Client: The target is a RelE/StbE family addiction module toxin.

Target sequence: MAPTTYDIYYTVQAAEARDRLDDRQRNAFDKGMAMLARDPFLSVSRPISSTGDDRTIRLTQNILVEYTVSRGRLLIFIVEVFNDKDVLITEE

Starting minibinder: SRELRRQLRELKLAAKRTLIAMLRALIRASLESGSLEEALGGGRPFVYRNVLDHPNPRIARLARAIDTHRRESERAIRALQRKVDQ

Consultant: Every structure and binding outcome here is a computational prediction, and none comes from an assay.

Client: The first step is Arg17His, in the binder's first helix. How does it fare?

Consultant: Predicted binding is reduced. Arg17 has no steady contact with the target in the starting design, yet with histidine there the binder cannot be placed with confidence. The contacts do not explain the loss. The starting design remains the running best.

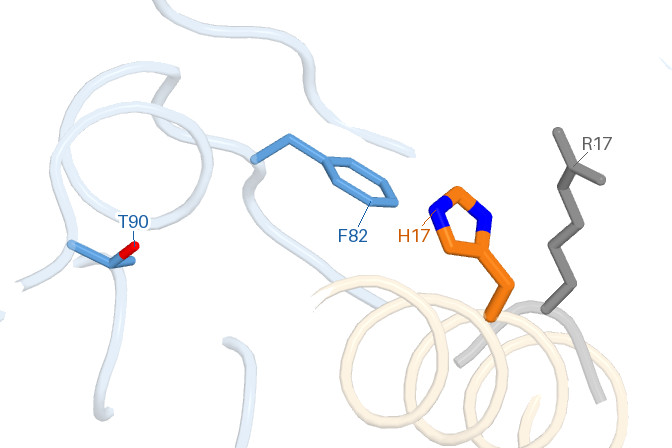
Arg17His near target Phe82 and Thr90, with the old side chain gray, the new one orange and target residues blue. Throughout, dashed lines are the polar contacts of just the one model drawn; a bond that most other predictions lack is treated as absent in the text.

Client: What about Lys16Arg, one position earlier?

Consultant: Predicted binding is unchanged, so lysine stays. Lys16 forms a salt bridge with target Glu80 and lies against target Phe82 and Leu88. Arginine keeps the bridge and the Phe82 contact but gives up Leu88. Elsewhere, binder Ile20 leaves target Phe82, and binder Arg24 leaves target Ile48. Either positive side chain seems acceptable here.

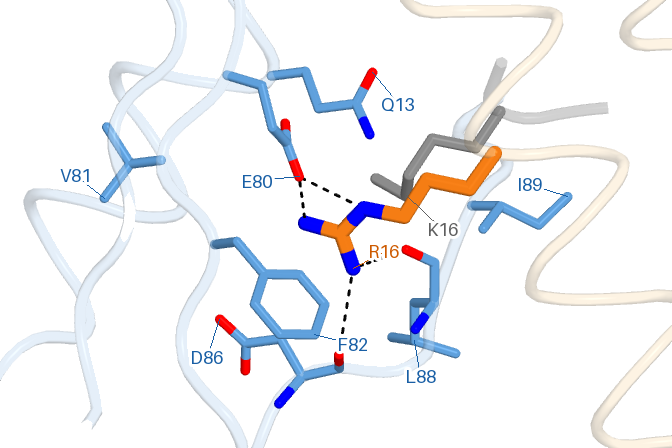
Lys16Arg with target residues including Glu80, Phe82 and Leu88.

Client: How does Ile27Leu do, farther along that helix?

Consultant: It is inferior by the score. Ile27 rests on the ring of target Phe77, while the leucine variant has no reliable modelled arrangement. The two side chains share a size and a hydrophobic character but branch at different carbons, so the fit against this target strand may depend on shape.

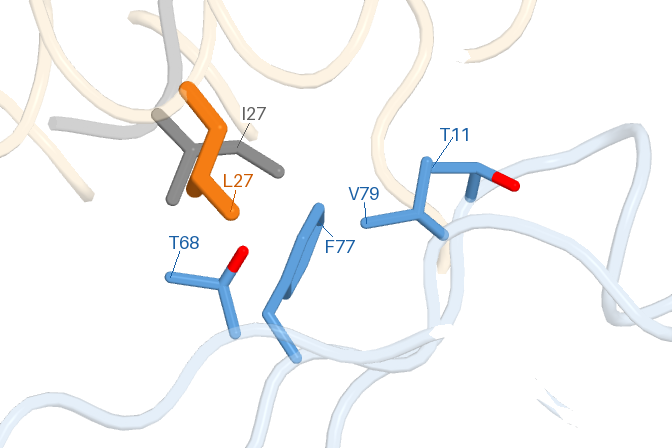
Ile27Leu with target Thr11, Thr68, Phe77 and Val79.

Client: And Leu31Arg, toward the end of the same helix?

Consultant: That is computed to be strongly unfavorable. Leu31 sits against target Ser70 and makes a backbone hydrogen bond to target Arg73. The variant's placement is too uncertain to read contacts from. One plausible inference is that a long, positive side chain is poorly tolerated so near the positive Arg73.

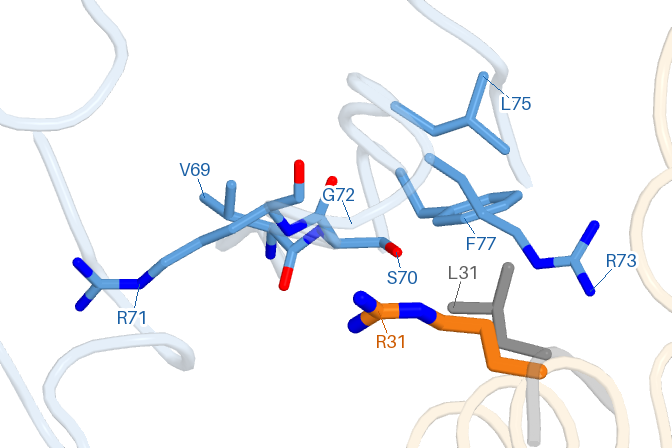
Leu31Arg, overlaid on the earlier design's pose, with target residues including Ser70, Arg71, Arg73 and Phe77.

Client: What happens with Arg28Ile, a helical turn back?

Consultant: Predicted binding is greatly reduced. Arg28 forms a salt bridge with target Asp54, and with isoleucine no dependable complex emerges. A short hydrocarbon side chain cannot pair with a carboxylate, so losing that charge partner is the likely cause.

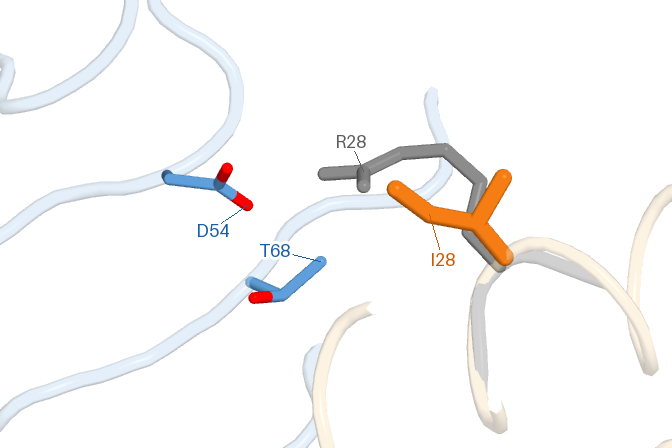
Arg28Ile, overlaid on the earlier design's pose, with target Asp54 and Thr68.

Client: And Arg9Ile, early in the first helix?

Consultant: It is level with the running best by the score. Arg9 only grazes target Val87, and isoleucine finds no lasting partner. The salt bridge from binder Glu37 to target Arg73 also disappears, which suggests that this pair contributes little.

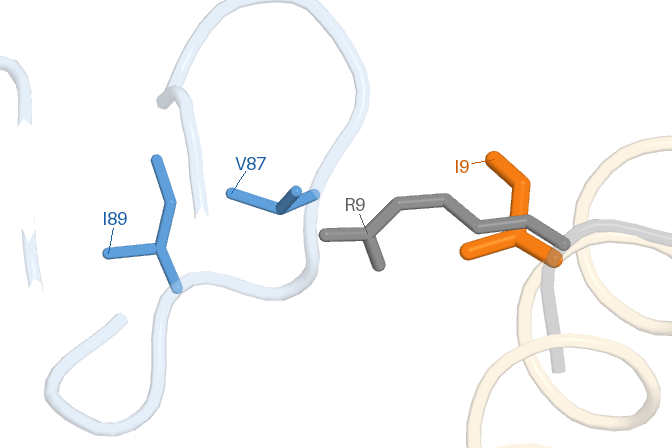
Arg9Ile with target Val87 and Ile89.

Client: What does Leu13His do, one turn along?

Consultant: It leaves predicted binding about the same. Leu13 brushes target Leu88, whereas histidine holds no steady contact. Binder Arg24 gains a salt bridge with target Asp54 and loses target Ile48, and binder Leu40 comes off target Phe77. These shifts may be minor, or they may offset one another.

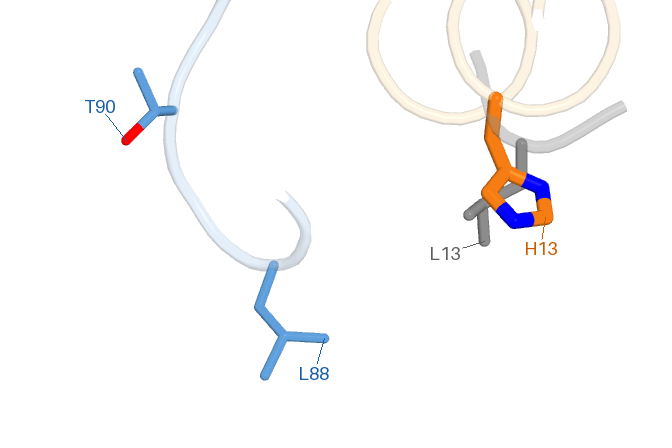
Leu13His with target Leu88 and Thr90.

Client: Back at binder position 9, how about Arg9Val?

Consultant: The mutation is computed to be neutral. Valine drops the faint contact with target Val87, and binder Arg24 again loses target Ile48. Arginine, isoleucine and valine all fare alike, so this position appears tolerant. The running best is still the starting design.

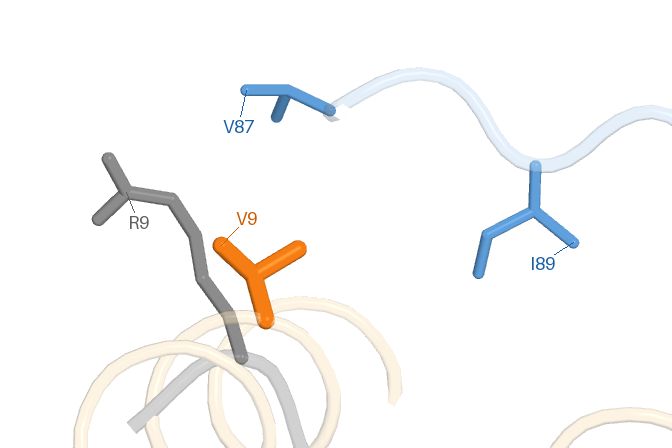
Arg9Val with target Val87 and Ile89.

Client: The next step is Ile20Ala, in the middle of the first helix. What is the outcome?

Consultant: Predicted binding is greatly improved, and this becomes the running best. Ile20 presses on target Val79, Glu80 and Phe82, while alanine touches only Glu80. Its neighbors, however, make new contacts: binder Arg17 with target Phe82, binder Leu23 with target Thr11, and binder Arg24 in a salt bridge with target Asp54. Binder Leu40 and Phe46 lose target Phe77 and Thr11, respectively.

The branched isoleucine probably crowds the target's strand, and removing it may let the helix settle. Alanine also favors helical structure. A residue can make fewer contacts itself and still serve the whole interface better.

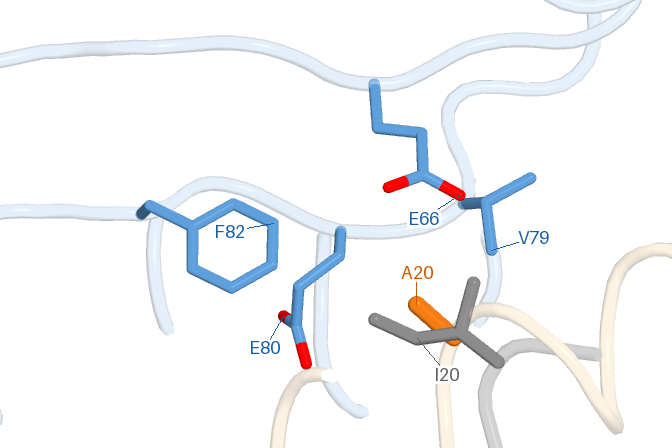
Ile20Ala with target Glu66, Val79, Glu80 and Phe82.

Client: With Ala20 carried forward, what does Val47Asp do in the binder's loop?

Consultant: It is superior by the score and joins the running best. Aspartate lies against target Val12, just as valine does. Elsewhere, binder Lys16 gains a hydrogen bond to the backbone of target Val81, binder Phe46 regains target Thr11, and binder Arg28 loses a hydrogen bond to target Thr68. Aspartate often suits turns and may help shape the loop, but its own contact does not explain the gain.

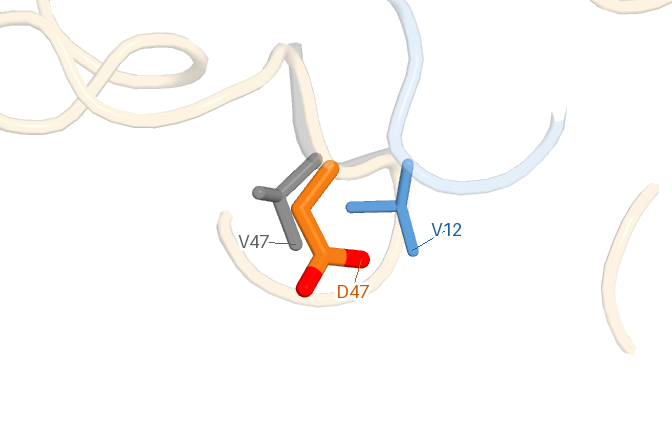
Val47Asp beside target Val12.

Client: How about Arg70Glu, in the binder's third helix?

Consultant: Predicted binding is unchanged, and the mutation is not kept. Arg70 has only a glancing contact with target Gln13, and glutamate has no persistent one. Even reversing the charge seems to matter little this far toward the edge of the interface.

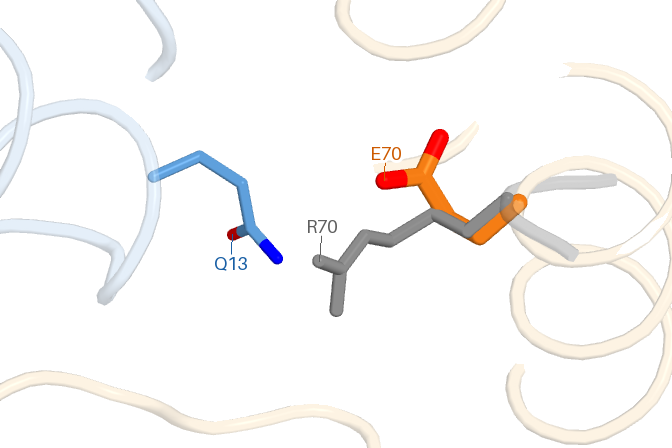
Arg70Glu near target Gln13.

Client: What follows from Ala20Asn?

Consultant: It ties with the running best by the score, so alanine stays. Asparagine keeps the contact with target Glu80, adds packing against target Glu66 and Val79, and hydrogen bonds to target Gln13 and Glu66. Binder Arg24 and Ile27 reach target Thr68, and binder Pro45 reaches target Ala15. Meanwhile, binder Arg17 loses target Phe82, and binder Lys16 loses both its bond to target Val81 and its closeness to the like-charged target Arg20.

This position therefore need not be tiny. The trouble with isoleucine is more likely its branched, nonpolar bulk in partly polar surroundings.

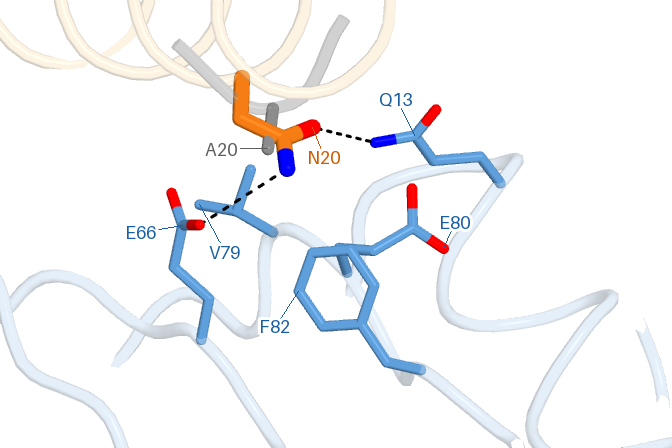
Ala20Asn with target Gln13, Glu66, Val79, Glu80 and Phe82.

Client: And Pro45Tyr, in the binder's loop?

Consultant: That is computed to be favorable, and the running best now carries it with Ala20 and Asp47. Pro45 contacts target Val12. Tyrosine instead lies against target Tyr10 and Ala15 and hydrogen bonds to target Arg18. A broad ring tipped with a hydroxyl plausibly suits this patch, which offers both a packing surface and a polar partner.

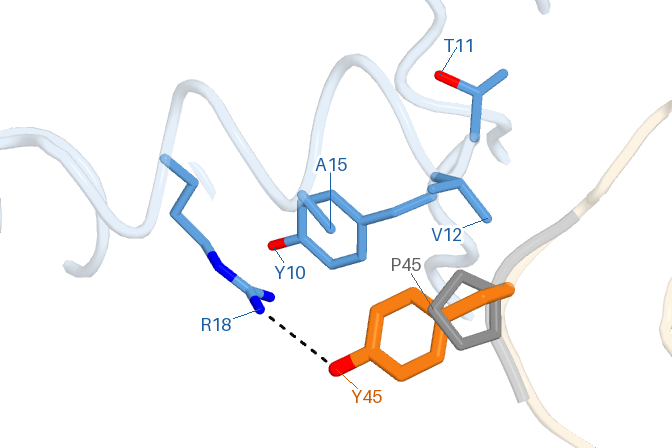
Pro45Tyr with target Tyr10, Thr11, Val12, Ala15 and Arg18.

Client: What about Ala21Val, in the first helix?

Consultant: The score shows no real difference, so Ala21 remains. Alanine just skims target Glu66, and valine makes no stable contact. The added hydrophobic bulk apparently finds nothing on the target to rest against.

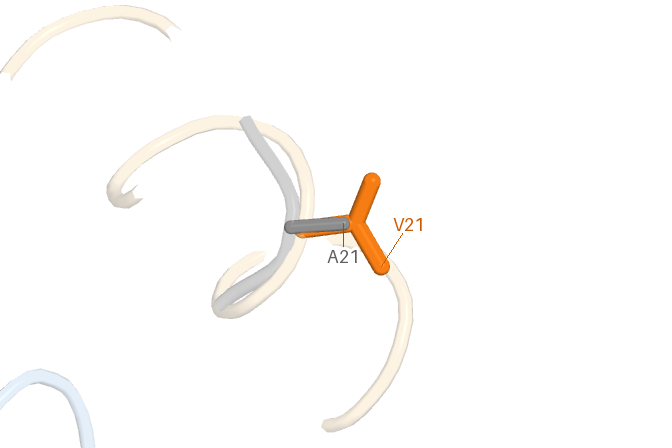
Ala21Val, with no target residue near enough to be drawn.

Client: How does Arg5Ser fare, near the binder's amino terminus?

Consultant: Predicted binding holds steady, and the running best stands. Arg5 leans on target Ile89, a contact that the shorter serine does not keep. That touch on a target loop appears dispensable.

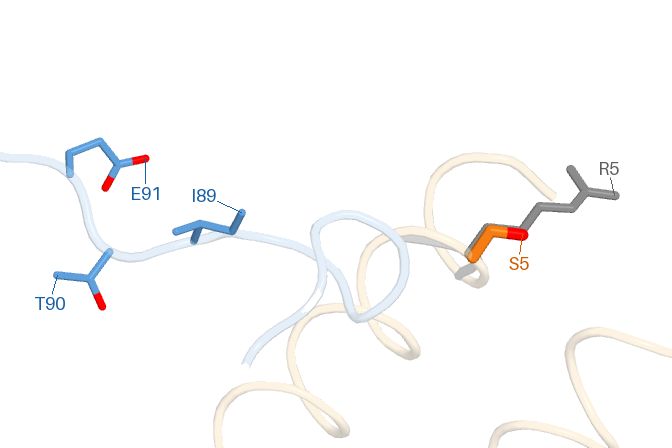
Arg5Ser with target Ile89, Thr90 and Glu91.

Client: And Lys12Glu, also in the first helix?

Consultant: It is neither superior nor inferior by the score, and is not carried forward. In this background, neither side chain engages the target consistently. Binder Leu13 gains target Val87, while binder Lys16 loses its salt bridge with target Glu80 and binder Leu31 its packing against target Arg73. The Lys16 bridge may thus be less important than it looks.

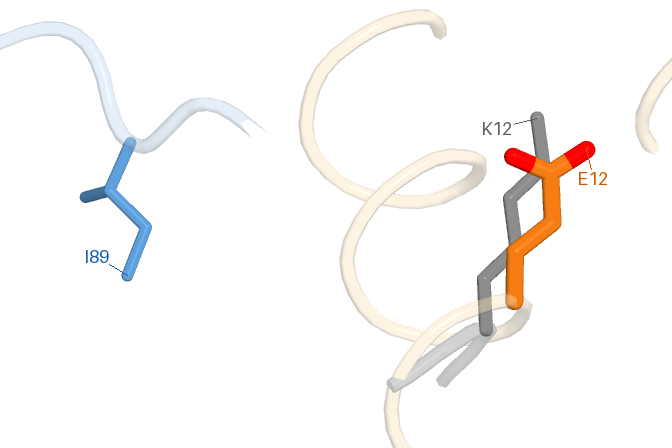
Lys12Glu near target Ile89.

Client: What does Arg44Pro do in the binder's loop?

Consultant: It is computed to be neutral, so Arg44 stays. Arginine rests on target Tyr9, and its backbone hydrogen bonds to that of target Tyr10. Proline, which has no backbone amide hydrogen, only grazes those two residues. Binder Leu31 gains target Phe77 and binder Tyr45 gains target Val12, which may compensate.

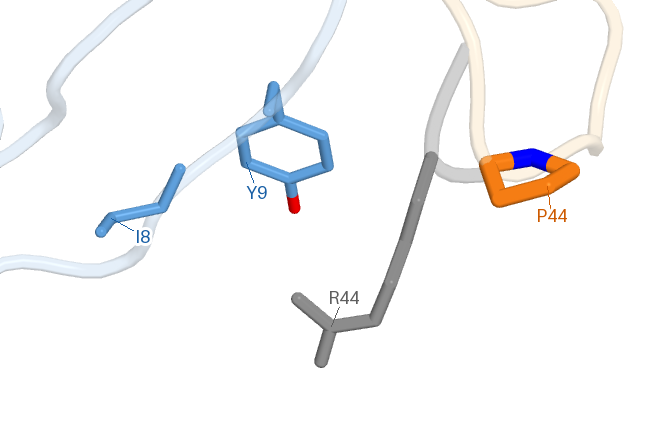
Arg44Pro with target Ile8 and Tyr9.

Client: Which design ranks highest overall?

Consultant: Ile20Ala + Val47Asp + Pro45Tyr. It is far superior to the starting design by the score, and its interface is modelled with confidence.

Its sequence is: SRELRRQLRELKLAAKRTLAAMLRALIRASLESGSLEEALGGGRYFDYRNVLDHPNPRIARLARAIDTHRRESERAIRALQRKVDQ

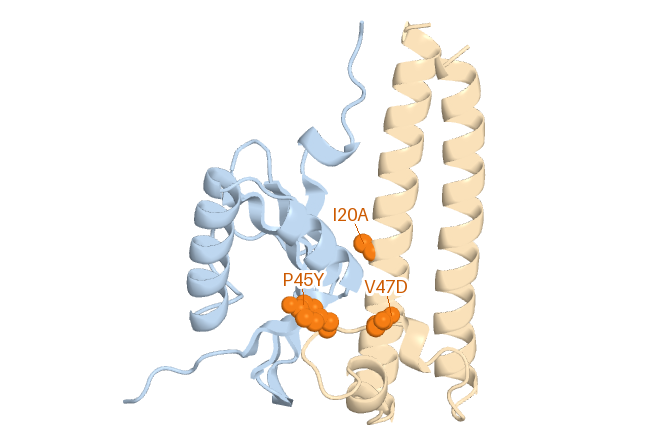
The whole complex, with the target pale blue, the binder pale orange and the side chains of Ile20Ala + Val47Asp + Pro45Tyr as orange spheres.

Client: So what does this target want from a binder?

Consultant: The predictions favor a helix that lies along the target's strands, combining hydrophobic packing with charge pairing. Binder Leu23 covers target Val79, binder Ile27 and Leu36 meet target Phe77, and binder Leu31 sits by target Ser70 and Arg73. Positive side chains face the acidic residues: binder Arg24 pairs with target Asp54 and Glu66, and binder Arg28 with Asp54. Lysine or arginine serves at binder position 16, beside target Glu80, and alanine or asparagine at position 20.

They also favor a binder loop whose backbone, at Arg44 and Phe46, hydrogen bonds to the target's backbone around Tyr10 and Val12, although position 44 tolerates proline. In that loop, tyrosine is preferred at 45, where it reaches target Arg18, and aspartate at 47. Binder positions 5, 9, 12, 13, 21 and 70 accept the substitutions tried.

For predicted binding, the main things to avoid in the binder are isoleucine at 20, isoleucine in place of Arg28 and arginine at 31, followed by leucine at 27 and histidine at 17.